Stepwise changes to an antibody Fv against YoeB

The target is the putative bacterial mRNA interferase YoeB, with the sequence: MEEKQPTFEIIYSKEFFSDLKIHKQSGNKQILKKIDTFLDELEETPTKGTGQTEPLKGYGERNVYSKRINGKHRFIYEVFEEEKKVEVLSAFGHYNDK

The starting Fv, numbered sequentially along each chain, is: VH: QVQLQESGPGLVKPSETLSLTCTVSGGSLSDNNLLVGWIRQPPGKGLEWIGSILVYGLSSYNPSLKSRVTISVDTSKNQFSLKMNSMTAADTAVYYCARGYWKVSDRINSSSDPAFEYWGQGTLVTVSS VL: QSALTQPPSVSGAPGQRVAISCTGSSANIRAGFSVHWYQQLPRTAPKLLIYGNNKRPSGVPDRFSGSQSGTSASLVITGLQPEDEADYFCQSLGGSRSPGVFGTGTKVTVL

Structure prediction before any mutation:
Amino acid sequence: MEEKQPTFEIIYSKEFFSDLKIHKQSGNKQILKKIDTFLDELEETPTKGTGQTEPLKGYGERNVYSKRINGKHRFIYEVFEEEKKVEVLSAFGHYNDK
Amino acid sequence: QVQLQESGPGLVKPSETLSLTCTVSGGSLSDNNLLVGWIRQPPGKGLEWIGSILVYGLSSYNPSLKSRVTISVDTSKNQFSLKMNSMTAADTAVYYCARGYWKVSDRINSSSDPAFEYWGQGTLVTVSS
Amino acid sequence: QSALTQPPSVSGAPGQRVAISCTGSSANIRAGFSVHWYQQLPRTAPKLLIYGNNKRPSGVPDRFSGSQSGTSASLVITGLQPEDEADYFCQSLGGSRSPGVFGTGTKVTVL
Repeated sequence: MEEKQPTFEIIYSKEFFSDLKIHKQSGNKQILKKIDTFLDELEETPTKGTGQTEPLKGYGERNVYSKRINGKHRFIYEVFEEEKKVEVLSAFGHYNDK
Repeated sequence: QVQLQESGPGLVKPSETLSLTCTVSGGSLSDNNLLVGWIRQPPGKGLEWIGSILVYGLSSYNPSLKSRVTISVDTSKNQFSLKMNSMTAADTAVYYCARGYWKVSDRINSSSDPAFEYWGQGTLVTVSS
Repeated sequence: QSALTQPPSVSGAPGQRVAISCTGSSANIRAGFSVHWYQQLPRTAPKLLIYGNNKRPSGVPDRFSGSQSGTSASLVITGLQPEDEADYFCQSLGGSRSPGVFGTGTKVTVL
């Protein structure tokens, strides 16, 4: 486990850190656990996995994806395949997020 | 200016739980991207990461220790803590608390550089039967 | 578990150059991942010496430099001084988003 580097490096937006704060303060541990599961998936298979992973339209040439946290919240991220990076854009709200 | 100080027992019996607290002064535990963690060093040996936590978010633990370690943060007391269950003689070490930051992304040109910039002075914990 | 591999010791006379290697397993260090270095003077806590492969925090002399290539990183000390006698540890990101993998440590002796 510790010996293997992930295939993708995860980088985090300022908005994501703020969203984590909101979820932590709400006390909903299941949301935080779901986010942790998604982060594990992003390291290896960012365009697949749980949460009904789907590409989002409306971002032009950007490869932006969504995973479902629950009915209220989506996990939004962008995949940079050539750079082997994934940027987590947000984890709060639905369709009002990028 | 930021200072960290470990506190807790110096002696723990085998099978018991270690509980350590790190008190932060000269700064706060309120930044969204603040990372805090615990590292230990057995006498005469190297550094072993125990675990880290984003203050408002996710924890990560050394897989070899994960089943018996919990890190928590109390922002109102400006403290974070380590609990480690089922202590054995192999757990005798100097325990350090530390803090750093995840870099905030500015899109693709960003990289993640979490390093521990501030360390406590360390506290020796001996596990003795 | 697996740590990053460092030579157990290196030595040099005052004024000389020493280099400390930090070698990952096939899975620990690669292009795009940052390596950090810590100096631990005798009976003290570690101090951040180099971060992000090659950046120095304020107060670290420019005779300390770092680099990373492939699965290896290197710390170089030029103009070696008696106060540089210490243990030096590299660190990289662990798998699963953690800053947790430390090297085995290198004792630098000033002759």

All structures and binding outcomes here are computed predictions, with no experimental affinity measurements behind them.

The first step makes light S96→N in CDR-L3. When binding is assessed computationally, the variant binds about as strongly as the baseline, here the starting design, and is not kept. Serine grazes target D40 and E43, and asparagine grazes only E43, so this neutral, polar exchange probably has little to disturb.

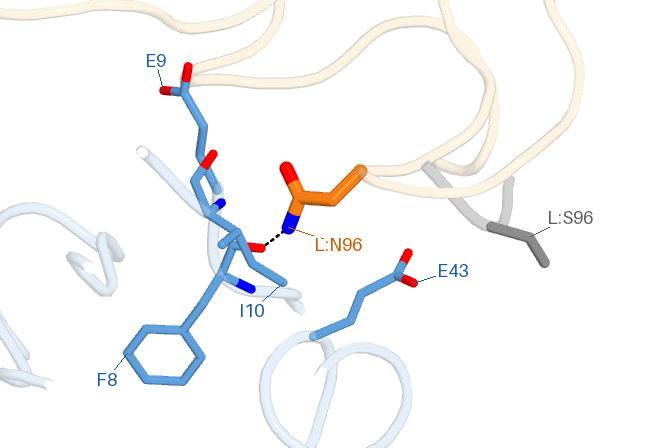
Light S96→N near target F8, E9, I10 and E43, with the old binder overlaid on the new pose, the old side chain gray, the new one orange and target residues blue. The close-ups each come from a single predicted structure, whose polar contacts are dashed; the text counts only contacts that most of the models share.

The next step makes light S96→D. This variant seems, by prediction, to bind less strongly than the baseline and is dropped. No reliable pose emerges, but the original serine lies beside the acidic target D40 and E43. Since the similarly sized asparagine is tolerated, charge repulsion is a likely cause.

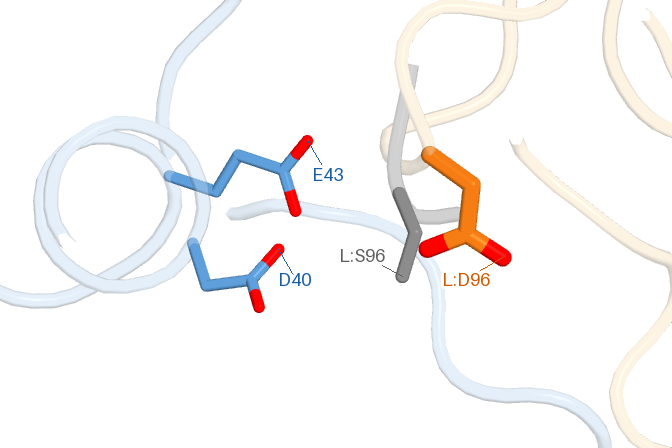
Light S96→D with target D40 and E43.

With heavy N32→G in CDR-H1, predicted engagement of the target intensifies, and the variant becomes the baseline. Asparagine rests against target F17 and hydrogen-bonds to target S18, whereas glycine only skims F17. A backbone hydrogen bond from light R97 to target E43 also disappears. These losses do not explain the gain, although glycine may let the loop settle more comfortably.

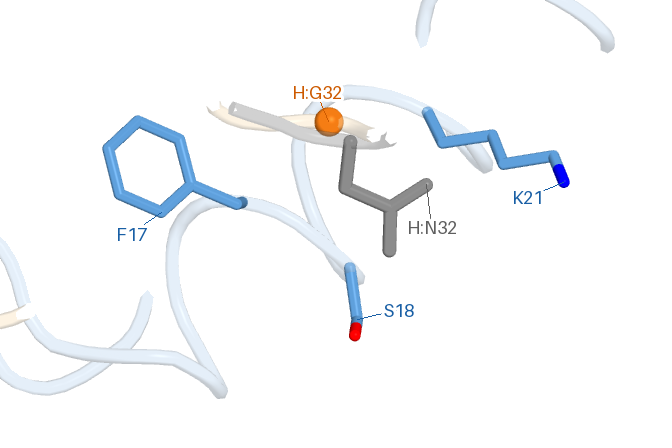
Heavy N32→G with target F17, S18 and K21.

Binding is next assessed for light I29→V in CDR-L1. It is predicted to match the baseline, and the change is not kept. Isoleucine makes no persistent target contact, while the smaller valine brushes target Q5. Neighboring light N28 gains a backbone hydrogen bond to Q5, without evident benefit.

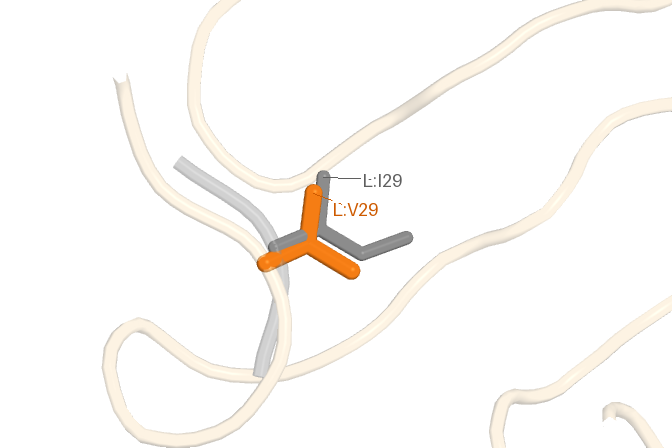
Light I29→V, with no target residue near enough to be drawn.

Heavy K103→P and heavy I108→R are made together in CDR-H3. The modelled variant appears to bind more strongly than the baseline, and both changes are carried forward. Lysine lightly touches target Y12, and proline lightly touches Y12 and F17. Isoleucine lies against target F80 and E83, whereas arginine finds no lasting partner. Proline might stiffen the loop, and arginine might suit the acidic surroundings, but the contacts do not account for the gain and neither change is tested alone.

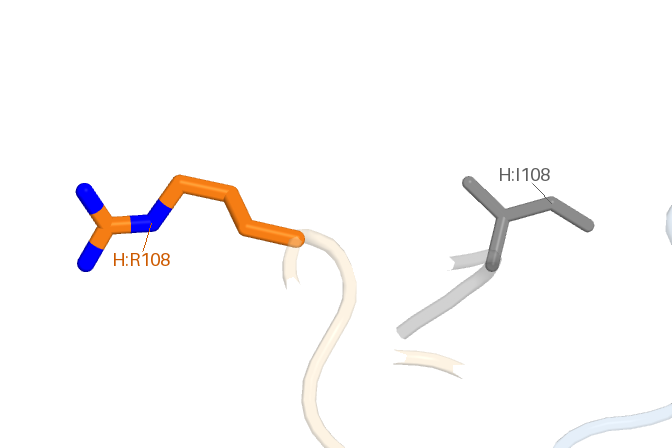
Heavy I108→R, with the old binder overlaid on the new pose and no target residue within drawing range.

With heavy Y56→G in CDR-H2 and heavy S105→G in CDR-H3, predicted engagement wanes sharply, and the pair is discarded. In the baseline, tyrosine covers target L20, K21 and K24. Serine sits against target I11, pairs backbone to backbone with Y12 and hydrogen-bonds to E87. The variant has no dependable pose. Removing both side chains plausibly costs packing and loosens the loops, though the share of each is unknown.

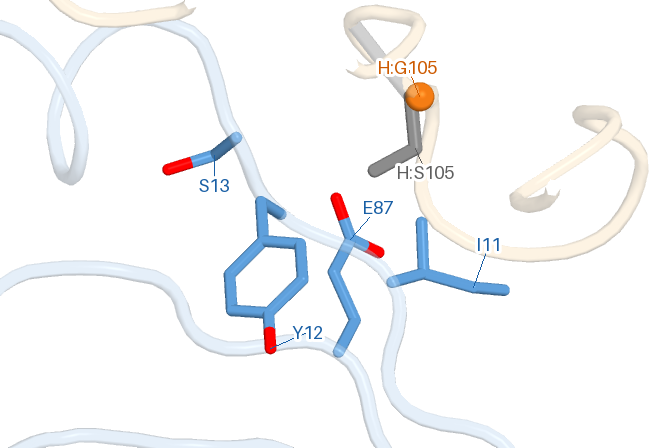
Heavy S105→G with target I11, Y12, S13 and E87.

The following step assesses heavy L54→V with heavy L58→K, both in CDR-H2. Computed binding is far weaker than the baseline's, and neither is retained. Heavy L54 normally meets target F17, and heavy L58 nestles among target F16, L20, D36 and L39. The variant cannot be placed with confidence. Lysine may be ill suited to this largely hydrophobic patch despite D36, and valine may fall short of F17.

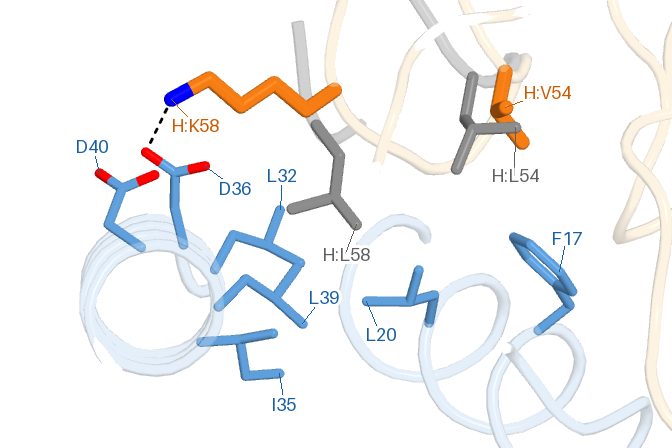
Heavy L54→V and L58→K with target F17, L20, L32, I35, D36, L39 and D40.

Heavy L54→W is then combined with light R30→I in CDR-L1. The variant seems in the model to bind far less strongly than the baseline and is set aside. Where leucine meets only target F17, tryptophan also reaches Y12, F16, L20 and L39. Heavy L58 meanwhile loses target F16 and L39 and moves against L32, suggesting that the bulky ring displaces it. Light R30 hydrogen-bonds to target Q5 and the P6 backbone, contacts that isoleucine does not replace. Either disruption could contribute.

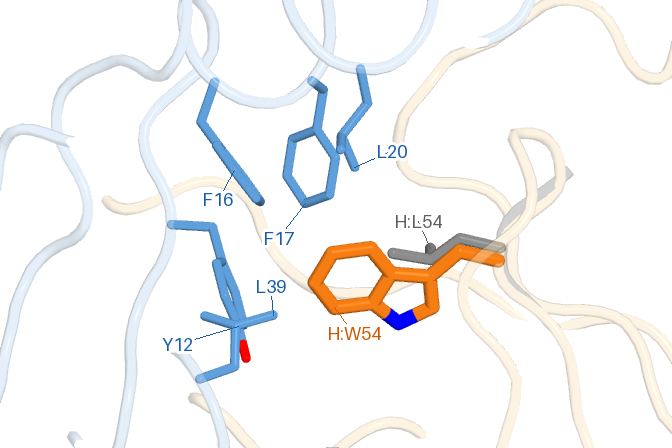
Heavy L54→W with target Y12, F16, F17, L20 and L39.

With heavy V104→I in CDR-H3, predicted engagement persists essentially unchanged, and valine stays. Both residues lie against target K14 and F17. The site apparently accepts the extra carbon but offers it no new partner.

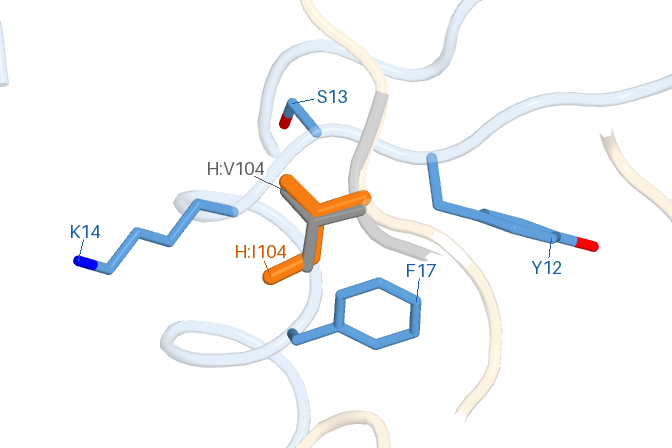
Heavy V104→I with target Y12, S13, K14 and F17.

Binding is then assessed for light G94→E in CDR-L3. The variant is predicted to bind more strongly than the baseline and replaces it. Glycine scarcely reaches target E3, and glutamate puts a like charge beside it, which would ordinarily be unfavorable. Elsewhere, light S26 settles against target Q5, light S96 gains a backbone hydrogen bond to target E43, and light R97 bonds to the target D36 backbone, while heavy R107 leaves target F80. The benefit may therefore be indirect, arising from how the light-chain loops sit.

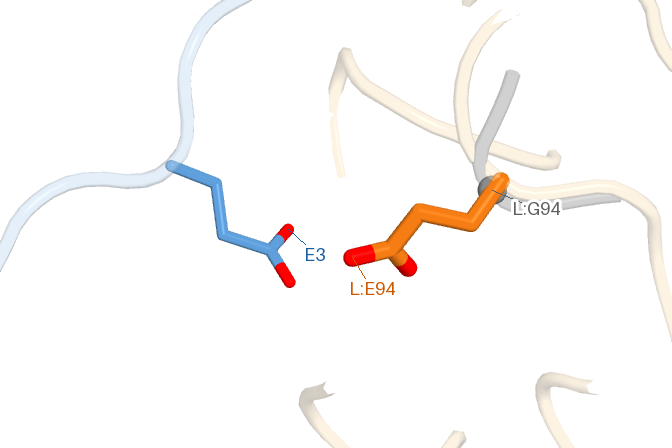
Light G94→E with target E3.

The heavy Y56→F variant seems to bind about as strongly as the baseline in the prediction and is not adopted. Phenylalanine covers target L20, K21 and K24 just as tyrosine does, although light S26 slips off target Q5. The ring, which can lie along leucine and the aliphatic stems of the lysines, appears to matter more than the hydroxyl.

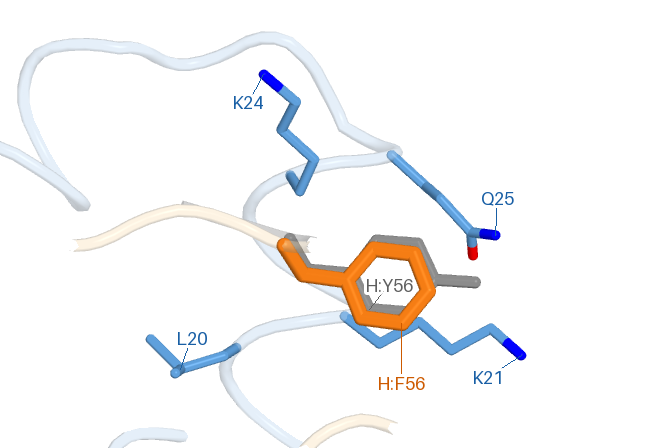
Heavy Y56→F with target L20, K21, K24 and Q25.

After heavy S111→K in CDR-H3, computed engagement holds level, and the baseline stands. Serine has no stable target contact, and lysine only grazes target E9 and I11, probably too loosely to profit from the opposite charge of E9. Nearby packing shifts, including heavy R108 meeting target F80, bring no net gain.

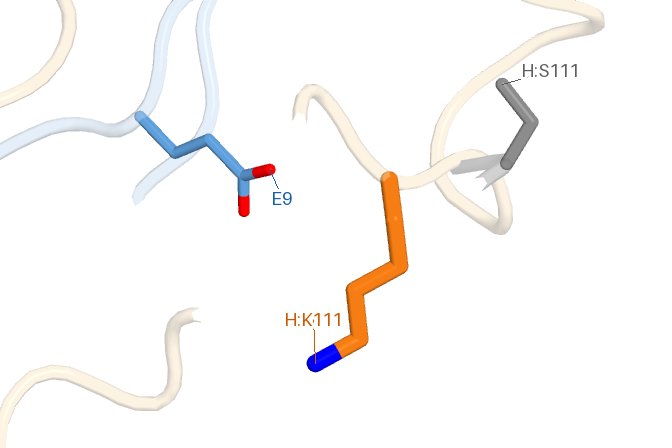
Heavy S111→K with target E9.

Heavy Y56→E is assessed next. It is predicted to bind far less strongly than the baseline and is rejected. Glutamate abandons target L20, K21 and K24 and merely skims K29 and L32. Heavy V55 moves against target K24, but heavy L58 loses target F16 and L39. Given the tolerance for phenylalanine, this lysine-bearing surface seems to need a broad nonpolar ring more than a complementary charge.

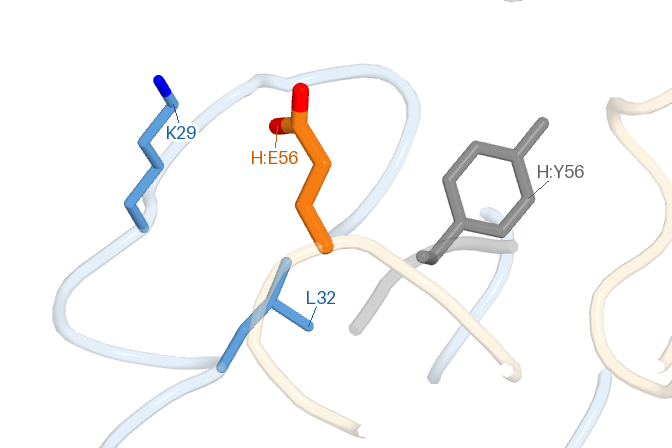
Heavy Y56→E with target K29 and L32, the old binder overlaid on the new pose.

Heavy V104→I is then made on the baseline that now carries light E94. Modelled binding again seems about equal, and valine remains. Isoleucine keeps the same contacts with target K14 and F17. Heavy S105 adds a hydrogen bond to the target S13 backbone and heavy R108 meets target F80, with no apparent advantage.

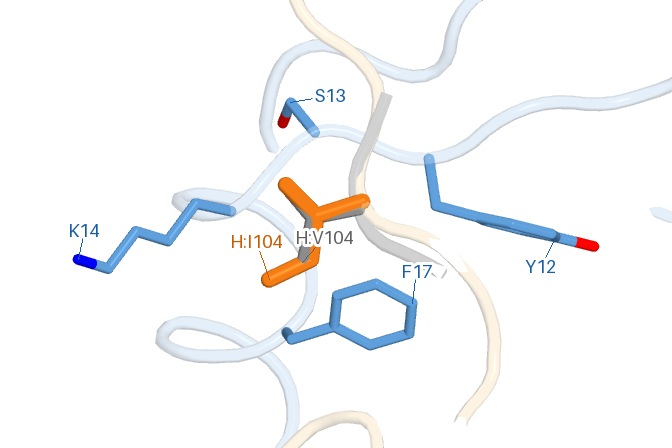
Heavy V104→I with target Y12, S13, K14 and F17.

With heavy D106→N in CDR-H3, predicted engagement is much as before, and the change is not kept. Aspartate only just reaches target E87, and asparagine holds no regular contact. Heavy S105 again bonds to the target S13 backbone. Any repulsion relieved by removing this peripheral charge is presumably small.

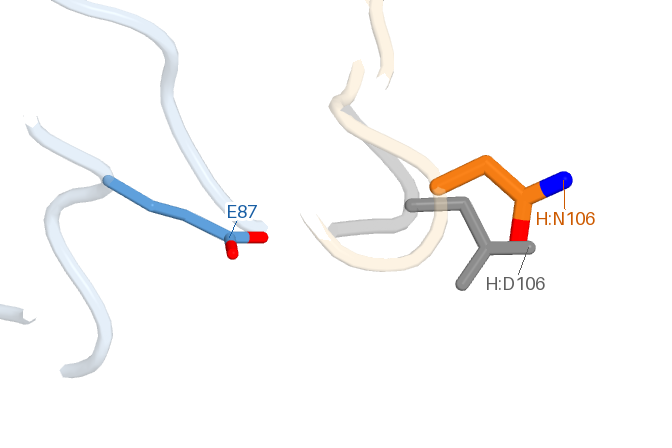
Heavy D106→N with target E87.

The best design carries heavy N32→G, K103→P and I108→R together with light G94→E. It has a confidently modelled interface and is predicted to bind far more strongly than the start. Its sequence is: VH: QVQLQESGPGLVKPSETLSLTCTVSGGSLSDGNLLVGWIRQPPGKGLEWIGSILVYGLSSYNPSLKSRVTISVDTSKNQFSLKMNSMTAADTAVYYCARGYWPVSDRRNSSSDPAFEYWGQGTLVTVSS VL: QSALTQPPSVSGAPGQRVAISCTGSSANIRAGFSVHWYQQLPRTAPKLLIYGNNKRPSGVPDRFSGSQSGTSASLVITGLQPEDEADYFCQSLEGSRSPGVFGTGTKVTVL

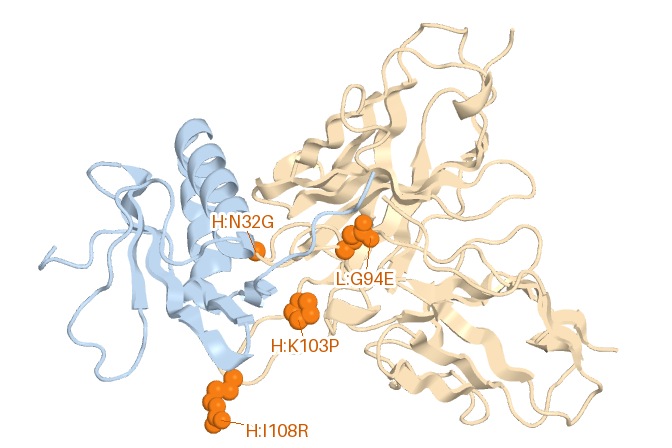
The final complex, with the target pale blue, the binder pale orange and side chains that differ from the start as orange spheres.

The predictions favor a binder that covers the hydrophobic helical face of YoeB. Heavy N33, L54, W102 and V104 surround target F17, with valine or isoleucine serving equally at heavy 104. Heavy L58 fills the patch at target F16, L20 and L39, and heavy 56 calls for an aromatic ring over target L20, K21 and K24. Polar contacts complete the modelled site: heavy S105 pairs with the target Y12 backbone and bonds to E87, heavy R107 forms a salt bridge with target E78, and light R97 forms salt bridges with target D36 and D40. Light 96 is best left small and neutral.

The predictions also favor glycine at heavy 32, proline at heavy 103 together with arginine at heavy 108, and glutamate at light 94, possibly through loop shape, since none adds a clearly favorable contact of its own. They disfavor an acidic residue at heavy 56 or light 96. They also warn against the tested pairs that strip heavy 56 and 105 to glycine, or that resize heavy L54 while replacing heavy L58 or light R30.